# Fitting a nanobody to holo-[acyl-carrier-protein] synthase

How do you grip a surface where oily side chains lie among charges of both signs? A binder has to cover the hydrophobic parts while offering partners to any polar groups it hides from water. That is the problem posed by our site on holo-[acyl-carrier-protein] synthase from Thermotogota.

Here is the target: MSKIGIDIVDMERLTPQMIDRIRMRVFSKSEIAEMEALKNPRRRIEYFAGRFAAKEAFFKALGIGIFNTVLDQVEVLADETGRPYLRVSEAVRSAYIGEYASCSVSISHDGSYAVAVVLLEK

And here is the starting nanobody: QVQLQESGGGSVQPGGSLTLSCAASGYTYSIYTMGWFRQAPGKENEGVAAINTDTGDTTYADSVKGRFTISRDNAKDTVYLRMNSLKPEDTAIYYCASVLGRSFTPRDAAYWGQGTQVTVSS

This is the structural model for those sequences.
């Protein structure tokens, strides 16, 4: 059976100071590098919000309780065409994903909102 | 910025009750989930209870379910933790915290209070 998770982030809840407080704990080095390569501050906030929503959607799809998530162990990176894809640690894959063959993600922005959906398929 | 101020800690006998409160100030629209961690002597921080500030949905650690109740006063940006049937194992420093999304872990918390001591002893 496939599993789906969705999450939405209102970027008006985000401030640069708040992002600075948590980004190193929530994002991997690779994600930080992608975010910092964006020169436009608005694009950095959109990156943060979209990837944060995607990580939350991922753990929702797996049914992992809010006290047990490990947000920095699920990376949401851009491929050569700029499309987001998921990269999970070996620990997360073996502990939670099991027999799922693929993890897909899509991210959209409109107004102040970022929305992400994650699909797990066997 | 968000500031969190806890109150209500103290000493009680086993079976007793205490109510903790946490008042949030500053840019409180940034708060998505608010709740409590606790740290017992020699142990890691653990999630105790959390509440979604928009929906009122609550989550509890298994160890406190049925004994503790988290609630929110919408008018005051204040969260309460009513602790009944207290046990010596509940002895800890209790920290109020807020996070950006649903995930409520010490690593993902954006803001922390100073902590309030709860001691349950014969």
């Amino acid at each position: 059976m496939s599993k789906i998770g969705i999450d939405i982030v209102d970027m008006e809840r985000l401030t640069p100071q708040m992002i600075d407080r948590i980004r190193m704990r929530v994002f991997s080095k690779s994600e930080i590098a992608e975010m910092e390569a964006l020169k436009n501050p608005r694009r950095r906030i959109e990156y943060f919000a979209g990837r944060f929503a995607a990580k939350e959607a991922f753990f929702k799809a797996l049914g992992i309780g809010i006290f047990n998530t490990v947000l920095d162990q699920v990376e949401v990176l851009a491929d050569e065409t700029g499309r987001p894809y998921l990269r999970v640690s070996e620990a997360v894959r073996s502990a939670y994903i099991g027999e799922y063959a693929s993890c897909s993600v899509s991210i959209s922005h409109d107004g102040s909102y970022a929305v992400a959906v994650v699909l797990l398929e066997k | 910025q968000v500031q969190l101020q806890e109150s209500g800690g103290g000493s009680v006998q086993p079976g007793g009750s205490l109510t903790l409160s946490c008042a949030a100030s500053g840019y409180t629209y940034s708060i998505y989930t608010m709740g409590w961690f606790r740290q017992a002597p020699g142990k890691e921080n653990e999630g105790v209870a959390a509440i979604n500030t928009d929906t009122g949905d609550t989550t509890y650690a298994d160890s406190v379910k049925g004994r503790f109740t988290i609630s929110r006063d919408n008018a005051k940006d204040t969260v309460y933790l009513r602790m009944n049937s207290l046990k010596p194992e509940d002895t800890a420093i209790y920290y109020c915290a807020s996070v950006l999304g649903r995930s409520f872990t010490p690593r993902d918390a954006a803001y922390w209070g100073q902590g309030t001591q709860v001691t349950v002893s014969s």

Numbering runs sequentially along each chain, with no antibody scheme. All structures and outcomes here are computed predictions, and real binding may differ.

## 1. Y29R and R107K

In CDR1, Y29 hydrogen-bonds to target D10 and rests against E12 and R13. In CDR3, R107 contacts target R25 and forms a salt bridge with D72. Benchmarked against the starting design, this candidate ranks higher for predicted binding.

R29 makes a salt bridge with target E12, while K107 keeps the one with D72. The added charge pair may explain the gain, though we cannot separate the changes. Both carry forward.

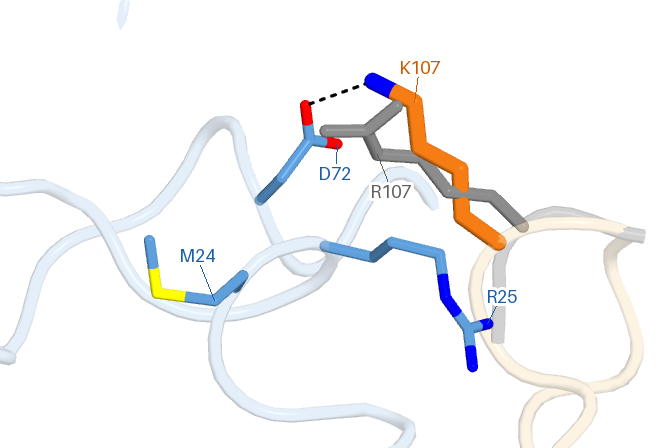
R107K beside target M24, R25 and D72, with the old side chain gray, the new one orange and target residues blue. Only one of the repeated predictions is pictured each time, with dashes for its possible hydrogen bonds; the discussion ignores those that don't recur across predictions.

## 2. Y32F and Y111H

Y32 in CDR1 leans on target R13, and Y111 in CDR3 on target R21. The modelled effect on the binder's hold: far looser.

Both replacements only graze the target. Weakened packing against the arginines is a plausible cause.

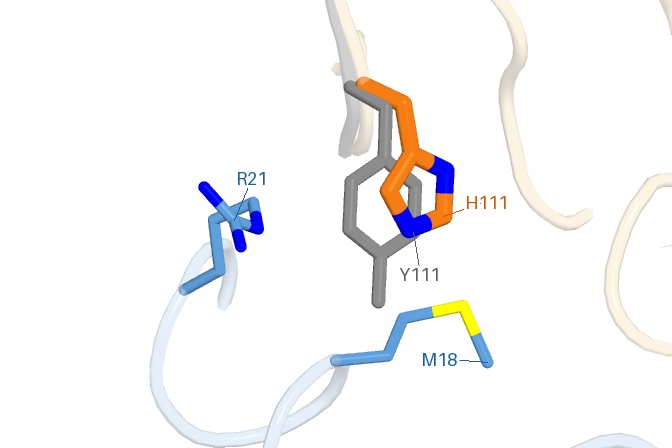
Y111H with target M18 and R21.

## 3. S103Y

S103 in CDR3 hydrogen-bonds to target E56 and T69 and touches L71. With S103Y included, the binder is expected to badly underperform the best design so far.

Tyrosine reaches target F59, K60 and I66 but gives up the serine's hydrogen bonds. Extra surface apparently cannot replace a small, well-placed hydroxyl.

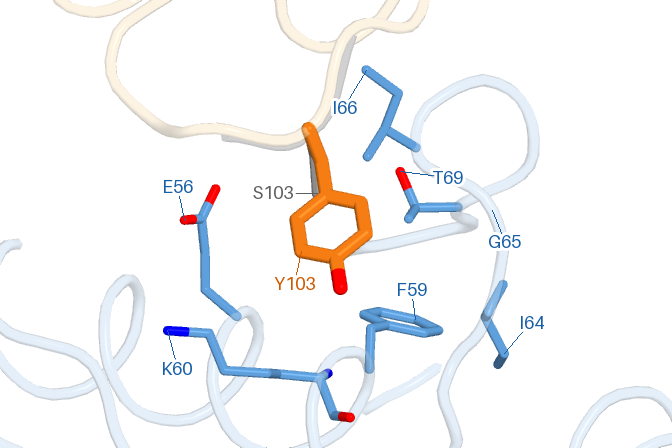
S103Y among target residues including E56, F59, K60 and T69.

## 4. F104I

F104 in CDR3 lies against target I66 and F67, with a backbone hydrogen bond to I66. What this change does to predicted binding is reduce it sharply.

Isoleucine keeps those contacts, so they alone don't explain the drop. Perhaps a flat ring fits here better than a branched chain.

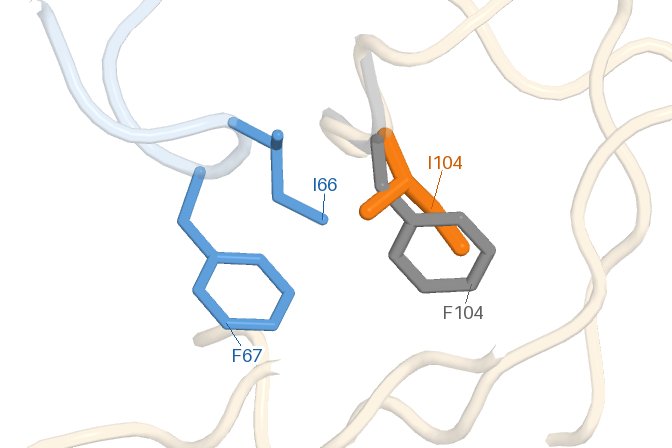
F104I against target I66 and F67.

## 5. R29K and Y32D

Back in CDR1, R29 pairs with target E12, and Y32 rests on target R13. If tested, this candidate is predicted to come out behind the best design so far.

D32 gains a salt bridge to target R13, but K29 loses both the bridge and a hydrogen bond to target E12. That seems a poor trade, although either change could be responsible.

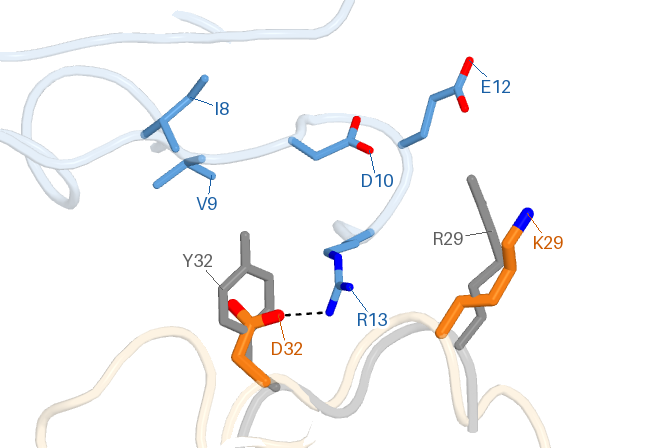
R29K and Y32D near target D10, E12 and R13.

## 6. F104Y and K107D

In CDR3, F104 covers target I66 and F67, while K107 pairs with target D72. The prediction: likely a far poorer binder than the best design so far.

No reliable bound arrangement emerges, so we have no new contacts to read. Repulsion between binder D107 and target D72 is one suspect.

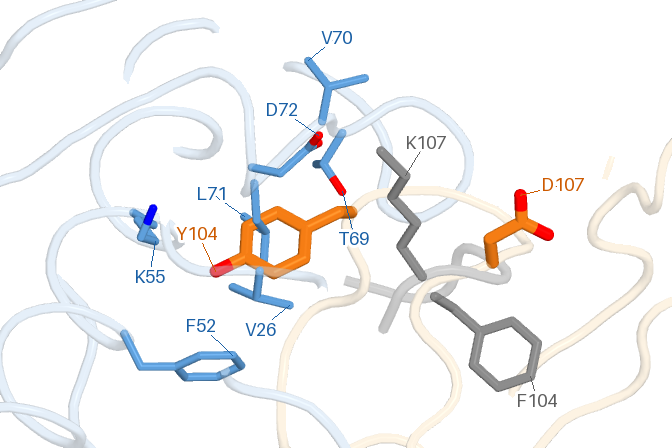
F104Y and K107D laid onto the earlier design's pose, near target K55, T69, L71 and D72.

## 7. S103K and T105F

S103 hydrogen-bonds to target E56 and T69, and its CDR3 neighbor T105 touches target F67. Against the best design so far, this candidate ranks far lower for computed binding.

Its placement on the target is too uncertain to interpret. Two bulkier side chains may simply crowd the loop.

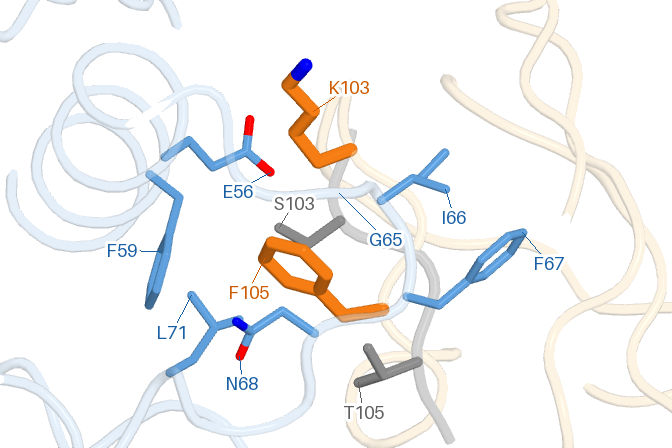
S103K and T105F with target residues including E56, I66 and F67.

## 8. L100Y

L100 in CDR3 sits in a hydrophobic pocket formed by target L14, M18, I22, F48 and F52. With this change, the predicted hold is looser.

Tyrosine hydrogen-bonds to the backbone of target D10 but loses I22 and F48. The pocket seems to prefer a compact aliphatic group to a long ring with a polar tip.

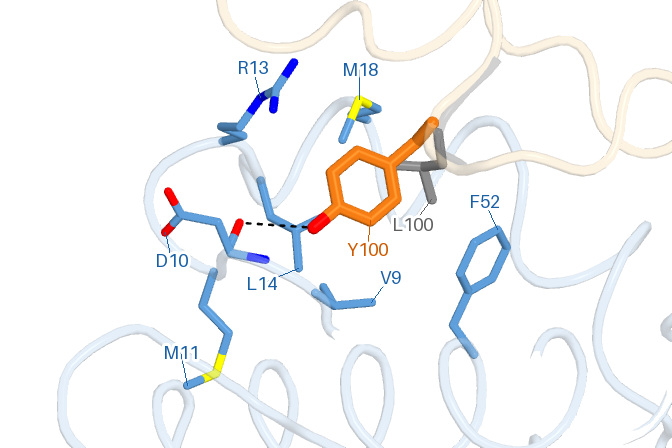
L100Y among target residues including D10, L14, M18 and F52.

## 9. L100I and D108T

L100 occupies that same pocket, while D108, also in CDR3, only brushes target L71 and nearby residues. With both changes included, the binder is expected to outbind the best design so far.

I100 keeps all five pocket partners, T108 settles against target L71, and binder Y32 gains a hydrogen bond to the backbone of target D10. Removing an unpaired charge beside hydrophobic surface may help, but neither change is tested alone. We keep both.

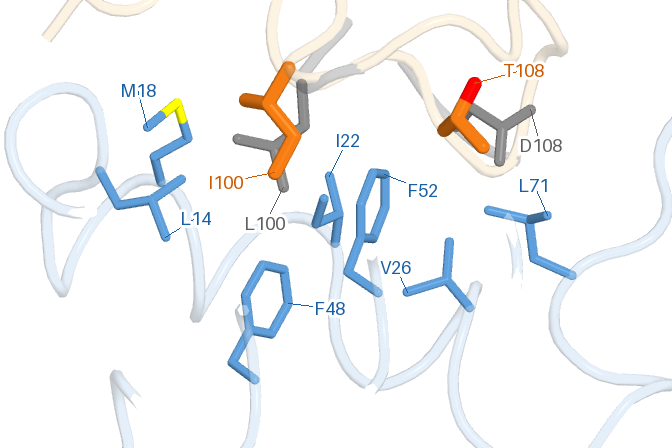
L100I and D108T with target residues including I22, F48, F52 and L71.

## 10. A109V

A109 in CDR3 hydrogen-bonds to target R25 through its backbone. What the change does to modelled binding is improve it.

Valine keeps that bond, and the small contact shifts elsewhere offer no clear explanation. Its branching might steady the loop. V109 carries forward.

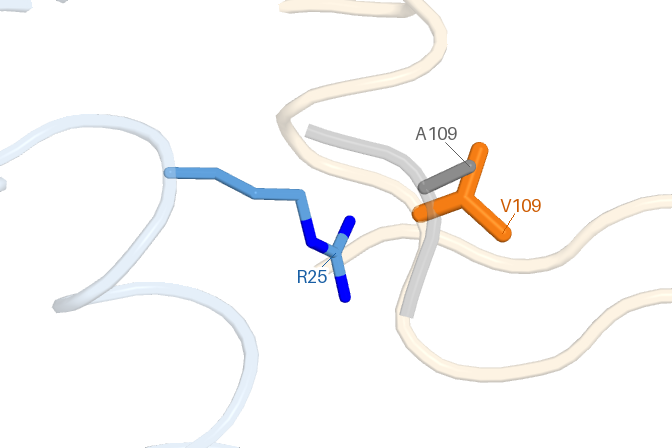
A109V beside target R25.

## 11. D54W and F104Y

D54 in CDR2 forms a salt bridge with target R13, and F104 lies on target I66 and F67. In a test, we would expect this candidate to finish far behind the best design so far.

W54 touches the target's R13 and Y113 but cannot supply the charge pair, while Y104 retains the old contacts. The lost bridge is a likely cost, though the added hydroxyl may matter too.

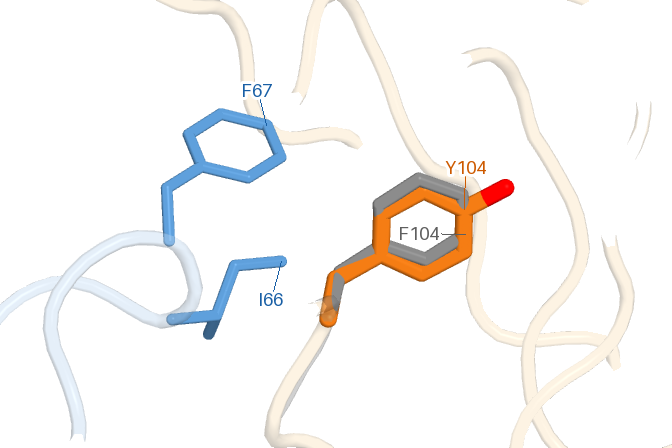
F104Y against target I66 and F67.

## 12. T59W

T59 in CDR2 also touches target I66 and F67. The prediction for tryptophan here: likely a poorer binder than the best design so far.

W59 has the same partners, but binder A50 loses target F67, and binder R102 loses its salt bridge to target E56. The large ring may displace its neighbors.

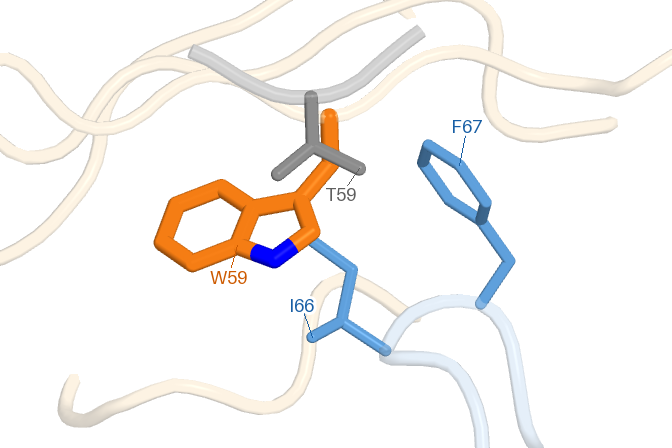
T59W beside target I66 and F67.

## 13. I31N

I31 in CDR1 holds target R13 through a backbone hydrogen bond. Compared with the best design so far, this candidate ranks lower for predicted binding.

N31 hardly reaches that arginine. Binder R29 also loses its backbone bond to target R13, and their positive charges now lie close together. Isoleucine may therefore help shape the loop.

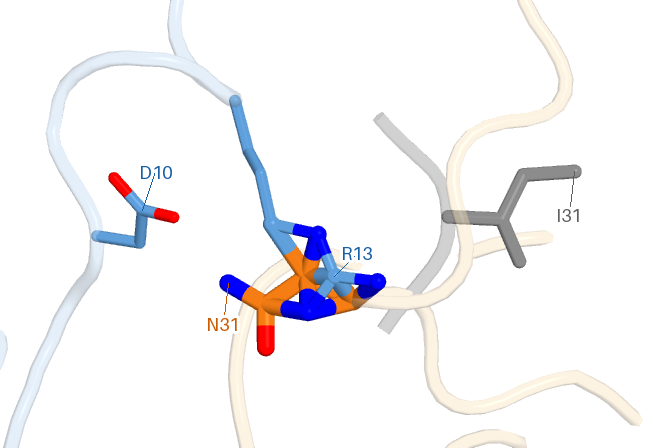
I31N near target D10 and R13, with the old binder laid onto the new pose.

## 14. S103N and V109Y

In CDR3, S103 bonds to target E56 and T69, and the V109 backbone to target R25. The computed effect on the hold: much looser.

N103 keeps the side-chain hydrogen bonds but loses its backbone bond to target E56, and binder R102 loses several contacts. Y109 still bonds to target R25. Extra bulk at 103 may shift the loop, though Y109 could contribute.

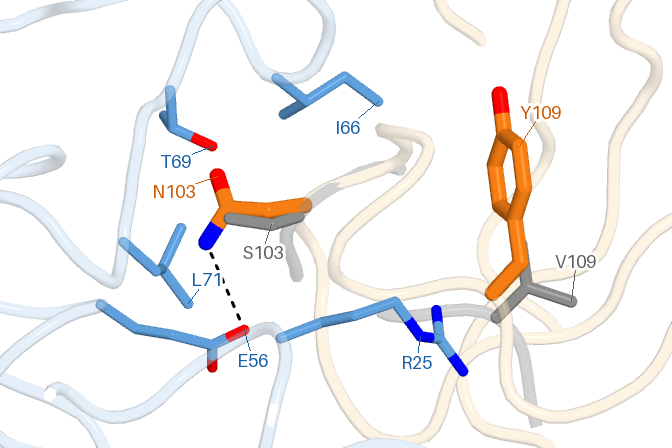
S103N and V109Y with target R25, E56, I66, T69 and L71.

## 15. T59F and G101M

T59 rests on target I66 and F67, while G101 in CDR3 scarcely meets target F52 and E56. With these changes, the binder is predicted to underperform the best design so far.

F59 keeps its partners, and M101 now presses against target F52 and E56, but binder A110 lets go of target M18 and R21. Added bulk may disturb the fit elsewhere.

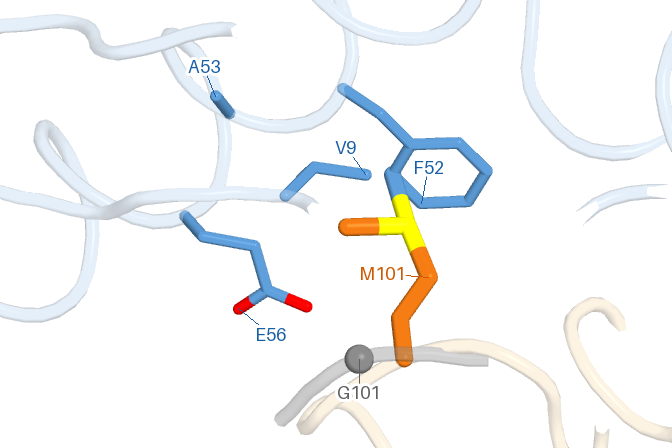
G101M beside target V9, F52, A53 and E56.

## 16. T105N and K107Y

In CDR3, T105 now only skims target I66, F67 and T69, while K107 contacts target R25 and pairs with D72. These changes reduce predicted binding greatly.

N105 gains hydrogen bonds to target T69, and Y107 stays against target R25 without the D72 salt bridge. Losing that charge pair may outweigh the new bonds, although the changes are not separated.

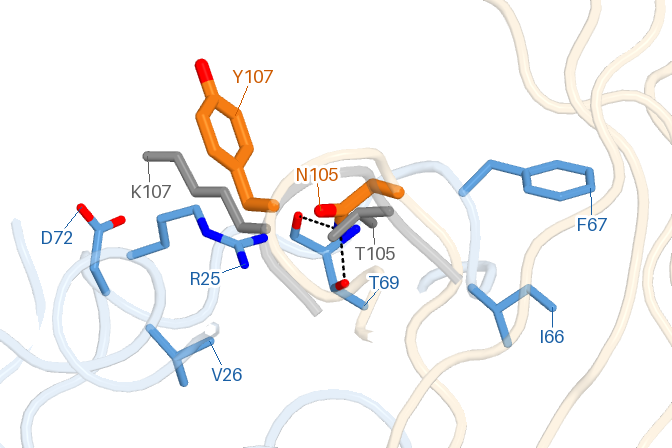
K107Y and T105N with target residues including R25, T69 and D72.

## What this target wants

The overall best is candidate 10, which carries Y29R, L100I, R107K, D108T and A109V. Its interface is confidently modelled, and its predicted binding is far better than the starting design's.

Here is its sequence: QVQLQESGGGSVQPGGSLTLSCAASGYTRSIYTMGWFRQAPGKENEGVAAINTDTGDTTYADSVKGRFTISRDNAKDTVYLRMNSLKPEDTAIYYCASVIGRSFTPKTVAYWGQGTQVTVSS

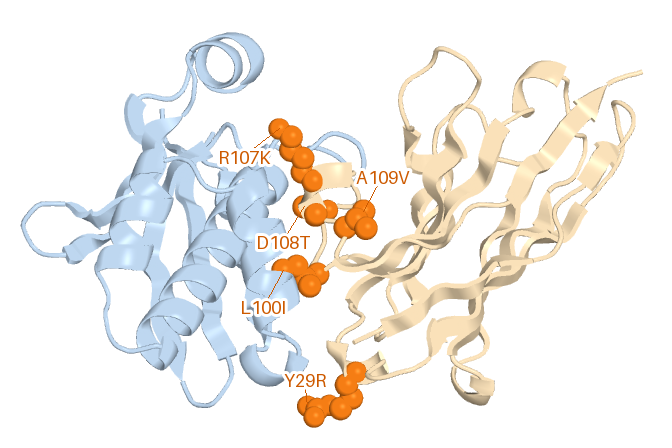
The final complex, with the target pale blue, the binder pale orange and side chains that differ from the start as orange spheres.

The predictions favor a CDR3 that matches the target's hydrophobic surfaces closely: an aliphatic side chain at 100 for the pocket, phenylalanine at 104 against target I66 and F67, and a small serine at 103 bonding to target E56 and T69. Valine is favored over alanine at 109, and isoleucine over asparagine at 31 in CDR1.

Around that core, the favored design has neutral T108 beside target L71 and pairs binder R29, D54, R102 and K107 with target E12, R13, E56 and D72, respectively. The support here is less direct, since R102 is never varied and the others change only in pairs.

The predictions argue against aromatic bulk at 59, 100 or 103, and against giving up those salt bridges. On this site, a new contact seldom seems to repay the loss of a well-placed one.